Client: How does a small protein grip a surface where exposed aromatic rings sit beside positively charged arginines? My target is the methylated-DNA-[protein]-cysteine S-methyltransferase DNA binding domain-containing protein, and my design is a 79-residue minibinder.

The target sequence is: MEPTAKEGFFERVYQMVEQVPEGMVATYGQIAKLVGEPRRARYVGYALHVNPRPGIIPCHRIVFADGRLAPGFAFGGPEAQRELLEAEGVSFLADGRVDLSANRWPAGIE

The starting binder is: PSRALRILMRMLDRALRRAARRAEPDTWREAFADVIDEVFAEFDRLLGPLDVDNEEEYDELNRHIDEQRRAFRAAVARR

Consultant: It has to cover the rings without leaving polar groups stranded. Initially, binder helix 2 lies against target Phe10, Tyr43, Val50 and Pro52, a loop passes target Arg42, and helix 3 meets target Tyr46 and His49. All structures and outcomes here are computed predictions, not measurements. Each trial is compared with the best design so far, the parent sequence, and only improvements are carried forward.

Client: True or false: Arg29 to His, Pro49 to Asn, Asp66 to Gly and Arg69 to Gln together would cost some binding.

Consultant: True, and the predicted loss is large. Binder Asp66 and Arg69 hydrogen-bond to target His49, whereas their replacements make no lasting contact. Binder His29 still rests on target Pro52, and binder position 49 stays peripheral. The lost bonds are likely causes, and glycine may loosen helix 3, but the effects are entangled.

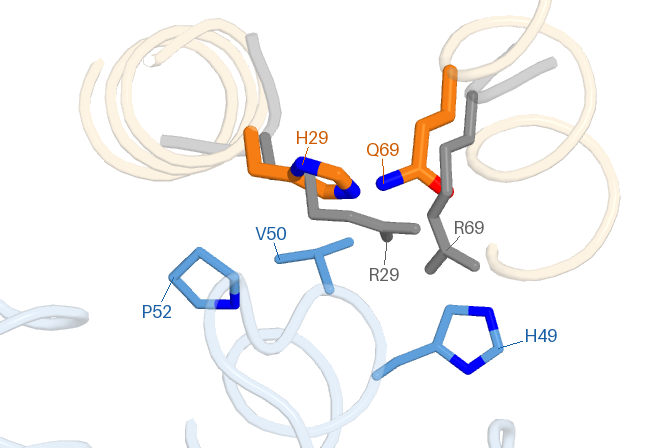
Arg29 to His and Arg69 to Gln near target His49, Val50 and Pro52, with old side chains gray, new ones orange and target residues blue. These views use one predicted model apiece and draw its polar contacts as dashes; only those that persist from model to model count as bonds in the text.

Client: If we swap in Arg69 to Phe alone, does the binder hold on any differently?

Consultant: Yes, its predicted hold weakens. This helix 3 arginine donates a hydrogen bond to the backbone of target His49. Phenylalanine's side chain has no donor and finds no stable packing in exchange, which suggests that the bond matters.

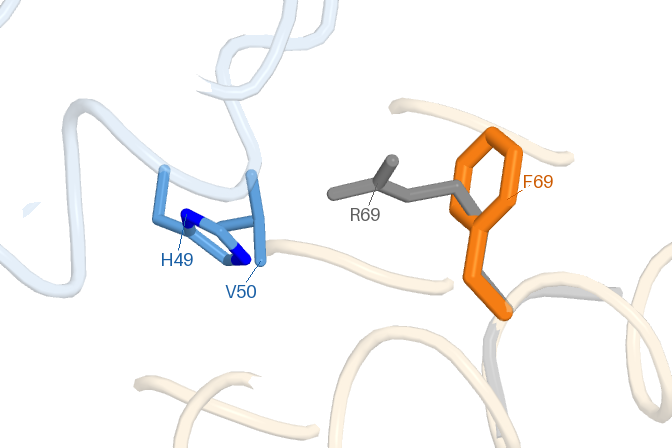
Arg69 to Phe beside target His49 and Val50.

Client: Do Ala33 to Val, Asp37 to Lys, Tyr58 to Asn and Asp66 to Asn leave affinity intact?

Consultant: No, predicted affinity drops sharply, and the binder cannot be placed reliably. In the parent sequence, Asp37 bonds to the backbone of target Phe9 and Phe10, Tyr58 covers target Arg42, Gly45 and Tyr46, and Asp66 bonds to target His49. Disturbing these together may remove too much support.

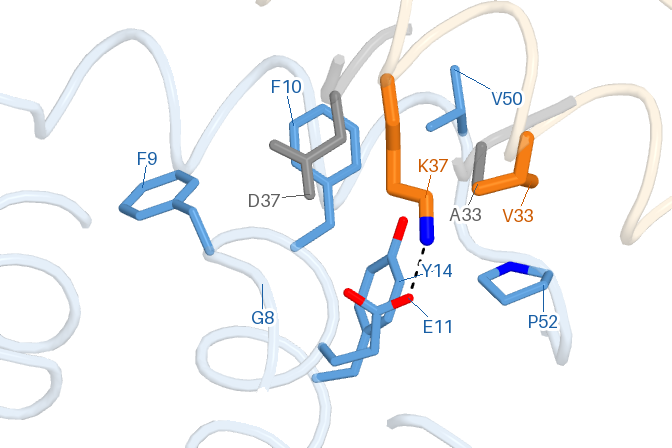
Asp37 to Lys and Ala33 to Val near target Phe9, Phe10, Tyr14 and Val50.

Client: Sort Glu30 to Tyr, Ala41 to Ile, Asp53 to Pro and Glu55 to Gln, taken together: stronger binder, weaker binder or no change?

Consultant: A much weaker binder, as modelled. Binder Tyr30 stays against target Pro52 and adds packing and a hydrogen bond with target Arg53, while binder Tyr58 leaves target Gly45. These contacts don't explain so large a loss. Proline may distort the loop, or removing acids may reduce attraction to this arginine-rich site.

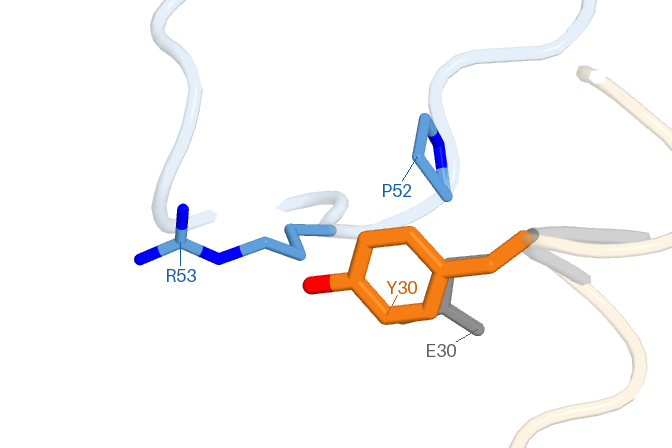
Glu30 to Tyr beside target Pro52 and Arg53.

Client: Rate Asp37 to Trp: helps, hurts or neutral?

Consultant: It hurts predicted binding badly. Tryptophan lies against target Phe9, Phe10 and Tyr43, but gives up the aspartate's hydrogen bonds to the target backbone. Those phenylalanines begin a helix, where exposed NH groups welcome a carboxylate. Aromatic packing apparently cannot replace that arrangement.

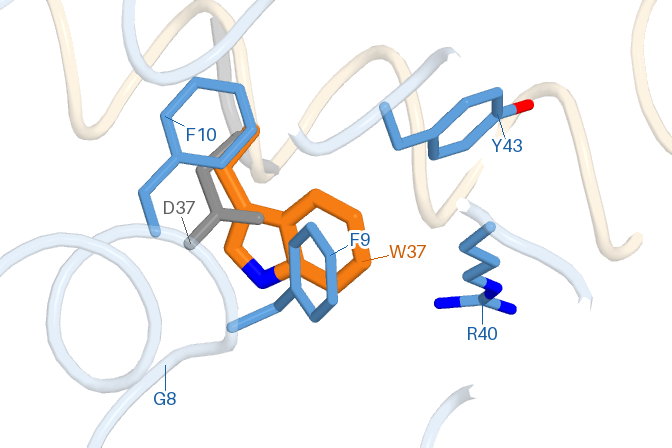
Asp37 to Trp among target Phe9, Phe10, Arg40 and Tyr43.

Client: True or false: Leu61 to Ile would cost some binding.

Consultant: False; it gains predicted binding, and Ile61 joins the parent sequence. Either side chain sits against target Tyr46 from helix 3. The differences appear at target Arg42, which gains a backbone hydrogen bond from binder Asp51 and a salt bridge with binder Glu57. Branching closer to the backbone may subtly adjust how the binder sits.

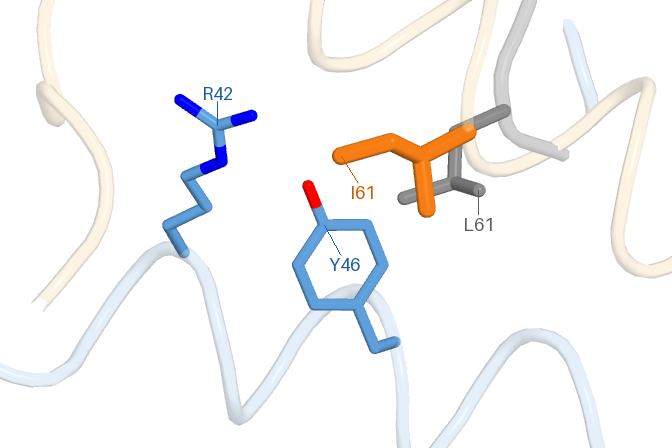
Leu61 to Ile with target Arg42 and Tyr46.

Client: With Val35 to Thr, Val52 to Pro, Asn54 to Asp and Asp59 to Asn, does the hold change?

Consultant: Not really; it is predicted to be much as before. Binder positions 35 and 59 make no persistent target contact, and loop positions 52 and 54 only graze target Arg42 before and after. There seems to be little here to lose.

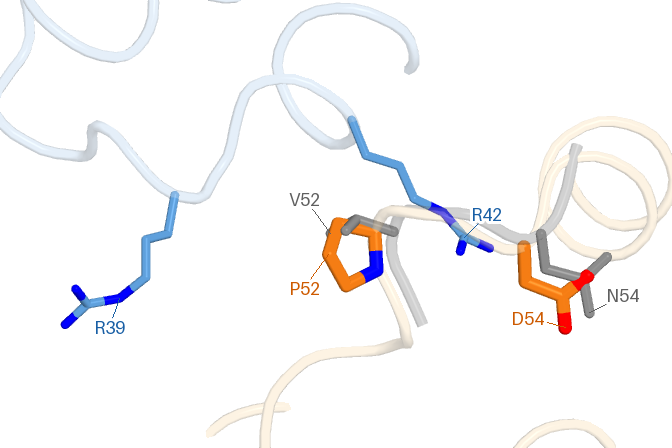
Val52 to Pro and Asn54 to Asp near target Arg39 and Arg42.

Client: Does Asp51 to Ala leave affinity intact?

Consultant: Yes, computed affinity is essentially intact. This loop position loses its backbone bond to target Arg42, binder Glu57 loses its salt bridge, and binder Leu50 loses a backbone bond to target Tyr43. The links to Arg42 that arrived with Ile61 therefore look dispensable and may not explain its benefit.

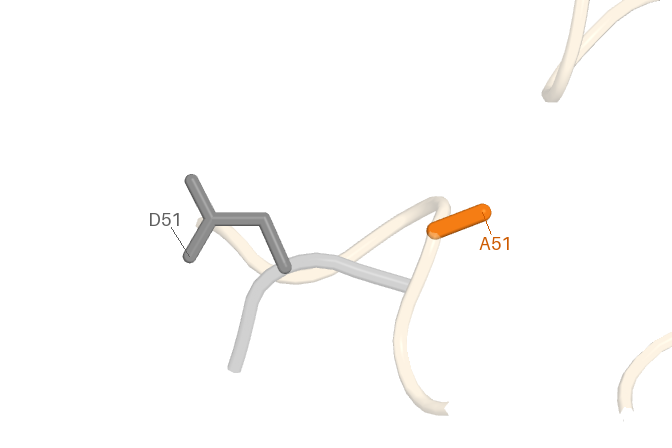
Asp51 to Ala, with the old binder laid onto the new pose and no target residue near enough to draw.

Client: Which bin takes Asp44 to Glu: stronger, weaker or no change?

Consultant: No appreciable change is predicted. From helix 2, the aspartate forms a salt bridge with target Arg40, and it also packs against and hydrogen-bonds to target Tyr43. The longer glutamate keeps only the salt bridge, so those tyrosine contacts appear optional.

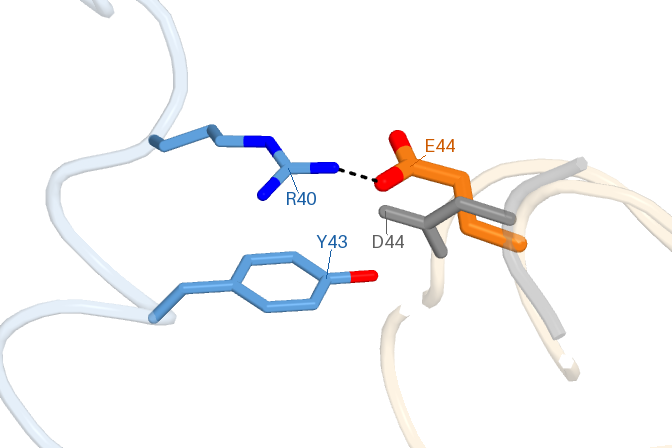
Asp44 to Glu beside target Arg40 and Tyr43.

Client: How do you rate Phe40 to Leu, Asp51 to Ala, Asn54 to Ser and Asn62 to Leu together?

Consultant: They help predicted binding, and all four enter the parent sequence. Binder Leu40 fits against target Phe10, Tyr43 and Tyr46, as phenylalanine did. Binder Leu62 replaces a polar amide against target Tyr46 and His49, plausibly a better match for ring faces. In the loop, Ala51 releases target Arg42, Ser54 still skims it, and Val52 now leans on it. Ala51 alone is neutral, but no single edit can take the credit.

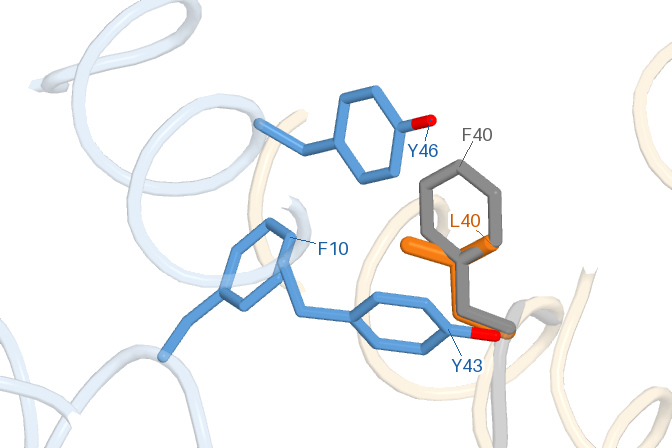
Phe40 to Leu among target Phe10, Tyr43 and Tyr46.

Client: True or false: Asp44 to Glu would cost this new parent sequence some binding.

Consultant: False; predicted binding is retained. Glutamate again keeps the salt bridge to target Arg40 and lets go of target Tyr43, while binder Leu50 picks up target Tyr46. With no clear gain, Asp44 stays.

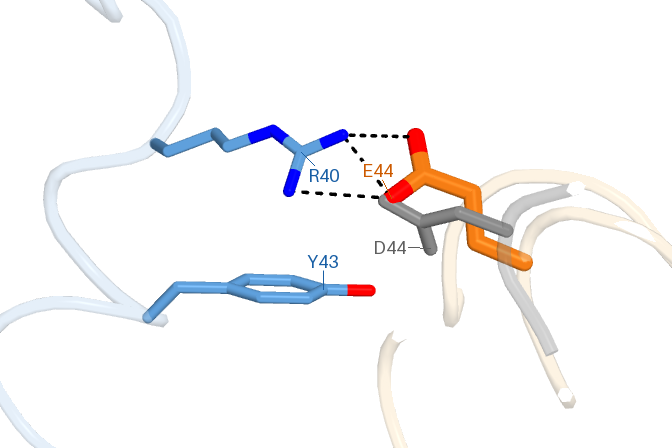
Asp44 to Glu with target Arg40 and Tyr43.

Client: If we swap in Ile36 to Val, Asp44 to Arg, Val52 to Asn and Ala77 to Leu, is the hold different?

Consultant: Not really, according to the prediction. Binder Val36 still reaches target Phe10, Asn52 only brushes target Arg42, and Leu77 stays off the interface. Binder Arg44 trades the salt bridge for packing against target Arg40, despite their like charges. That bridge seems unnecessary, though binder Tyr58 regaining target Gly45 could compensate.

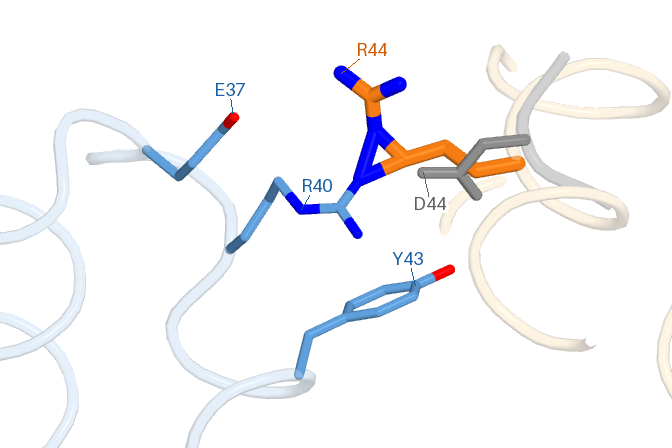
Asp44 to Arg near target Glu37, Arg40 and Tyr43.

Client: Does affinity survive Glu30 to Ile, Val52 to Trp, Ile61 to Met and Asp66 to His?

Consultant: No, predicted affinity falls steeply. Binder His66 loses the hydrogen bond and packing at target His49, and Ile30 scarcely reaches target Pro52. Binder Met61 still meets target Tyr46, while Trp52 makes a backbone bond to target Arg42. The loss at His49 is a reasonable suspect, although this trial doesn't isolate it.

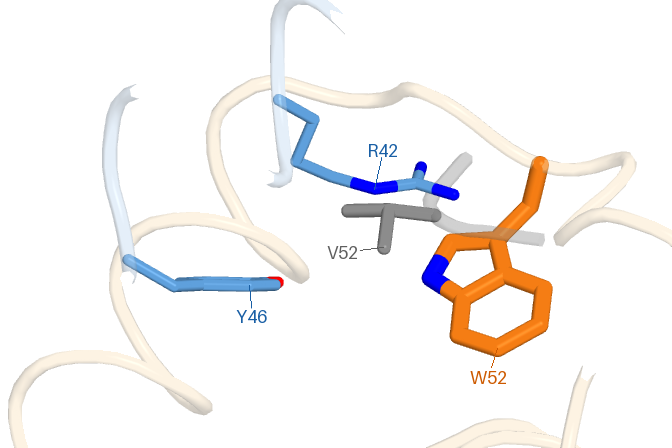
Val52 to Trp beside target Arg42 and Tyr46.

Client: Sort Asp66 to Tyr alone: stronger, weaker or no change?

Consultant: Weaker, as modelled. The aspartate tucks against target His49 and hydrogen-bonds to it, whereas tyrosine makes only glancing contact. Binder Arg69 also loses its bond there, and binder Asp44 leaves target Tyr43. New backbone bonds involving binder Tyr58 and Leu62 apparently don't compensate, suggesting that a compact acceptor suits position 66.

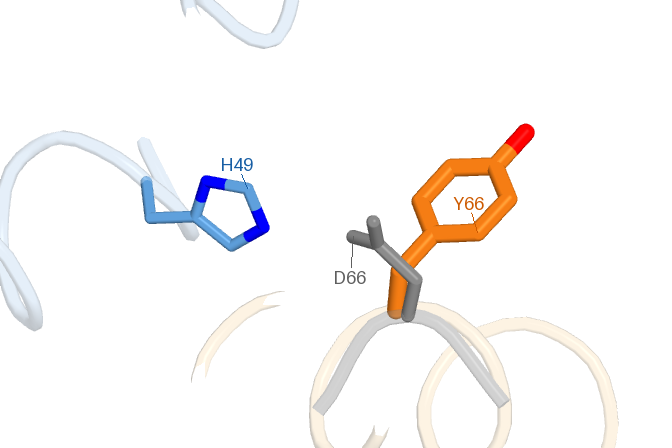
Asp66 to Tyr beside target His49.

Client: Does Asp37 to Leu help, hurt or make no difference?

Consultant: It hurts predicted binding. Leucine touches target Phe10, Tyr14, Ala47 and Val50, but its side chain cannot hydrogen-bond to the target backbone. Helix 2 contacts also shift, with binder Phe32 leaving target Val50 and binder Ile36 moving there from target Phe10. As with tryptophan, nonpolar contact seems a poor trade for the carboxylate.

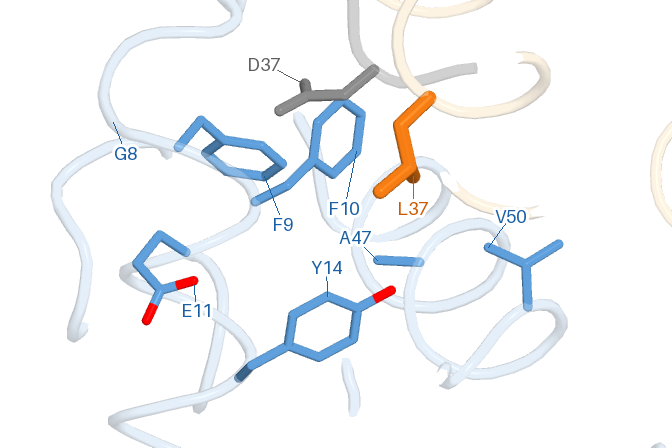
Asp37 to Leu among target Phe9, Phe10, Tyr14, Ala47 and Val50.

Client: True or false: Asp37 to Asn, Leu40 to Tyr, Leu50 to Met and Asp66 to Glu would cost binding.

Consultant: True; the predicted loss is large, and no dependable bound arrangement emerges. Asparagine removes the charge facing the target's helix end, tyrosine may crowd the target's aromatic cluster, and glutamate may overreach target His49. Methionine also replaces a partner of target Tyr43. Without trustworthy new contacts, these remain guesses.

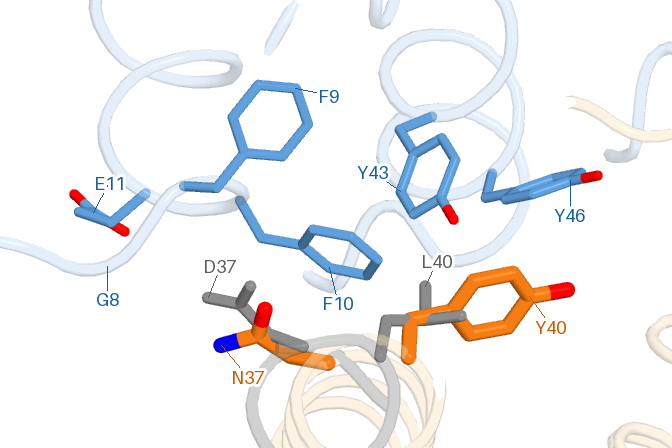
Asp37 to Asn and Leu40 to Tyr near target Phe9, Phe10, Tyr43 and Tyr46.

Client: Does the binder hold on any differently with Leu47 to Pro?

Consultant: Not really; the expected hold is about the same. Neither residue engages the target, and proline may be tolerated because helix 2 is ending here. The binder loop rearranges its contacts, losing Leu50's bond to target Tyr43 and meeting target Arg42 through Asp53 instead of Val52. Binder Glu55 also loses a salt bridge to target Arg68.

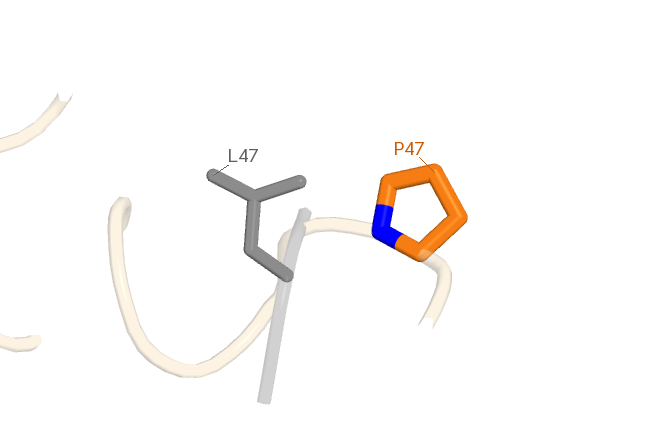
Leu47 to Pro, with the old binder laid onto the new pose and no target residue close enough to show.

Client: Does Ile65 to Thr leave affinity intact?

Consultant: No, predicted affinity drops. This helix 3 isoleucine only lightly touches target Tyr46, His49 and Val50, while threonine packs against Tyr46 and hydrogen-bonds to it. However, binder Asp44, Tyr58 and Asp66 lose their packing on target Tyr43, Tyr46 and His49, respectively. The new bond may come at the expense of the surrounding fit.

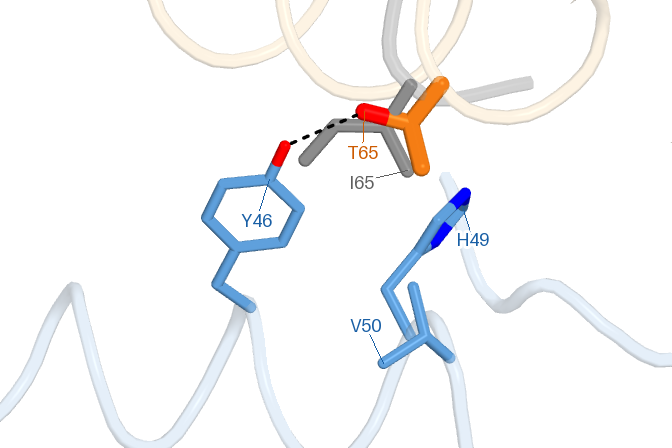
Ile65 to Thr near target Tyr46, His49 and Val50.

Client: Where do Glu30 to Lys, Asp37 to Thr, Ile61 to Met and Leu62 to Asn fall together: stronger, weaker or no change?

Consultant: Far weaker by prediction, with no reliable placement on the target. The set removes the carboxylate facing target Phe9 and Phe10, alters packing partners of target Tyr46, and reverses a charge beside target Pro52. Harm from losing binder Asp37 would fit the single edits there, but the other changes may contribute.

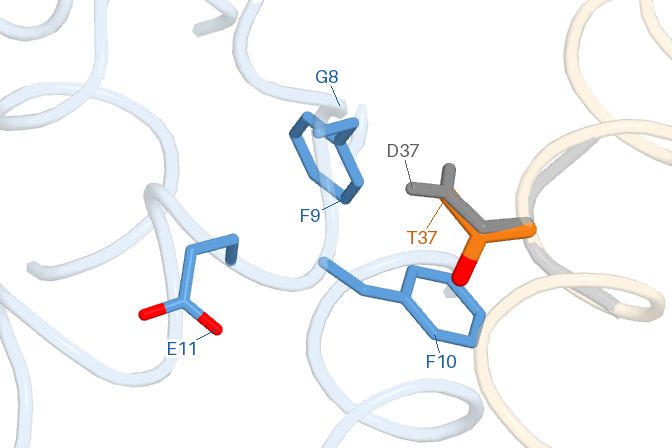
Asp37 to Thr near target Gly8, Phe9, Phe10 and Glu11, with the variant laid onto the earlier design's pose.

Client: Which design comes out best overall?

Consultant: The one combining Leu61 to Ile with Phe40 to Leu, Asp51 to Ala, Asn54 to Ser and Asn62 to Leu. It is predicted to bind better than the start, with a confidently modelled interface.

Its sequence is: PSRALRILMRMLDRALRRAARRAEPDTWREAFADVIDEVLAEFDRLLGPLAVDSEEEYDEILRHIDEQRRAFRAAVARR

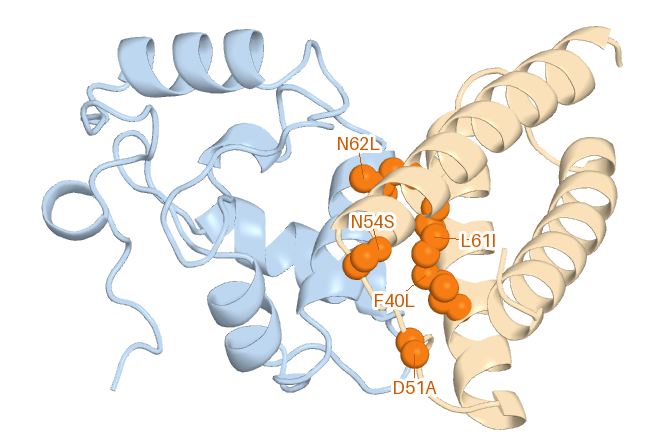
The whole final complex, with the target pale blue, the binder pale orange and side chains that differ from the start as orange spheres.

Client: So what does this target want from a binder?

Consultant: The predictions favor a nonpolar center flanked by precise polar contacts. On one side, binder Asp37 accepts hydrogen bonds from the backbone of target Phe9 and Phe10. On the other, binder Asp66 and Arg69 supply a short acceptor and a long donor for target His49. Single edits support all three positions.

Between them, the favored design covers target Phe10, Tyr43 and Tyr46 with binder Ile36, Leu40, Tyr58, Ile61 and Leu62. Isoleucine is preferred over leucine at binder position 61 and over threonine at 65, while Leu40 and Leu62 are supported only as part of a group. Binder position 44 and several loop positions look permissive, and salt bridges to the target's arginines appear expendable.

The predictions argue against replacing the polar anchors with aromatic or greasy side chains, and against adding a contact at the cost of the packing around it.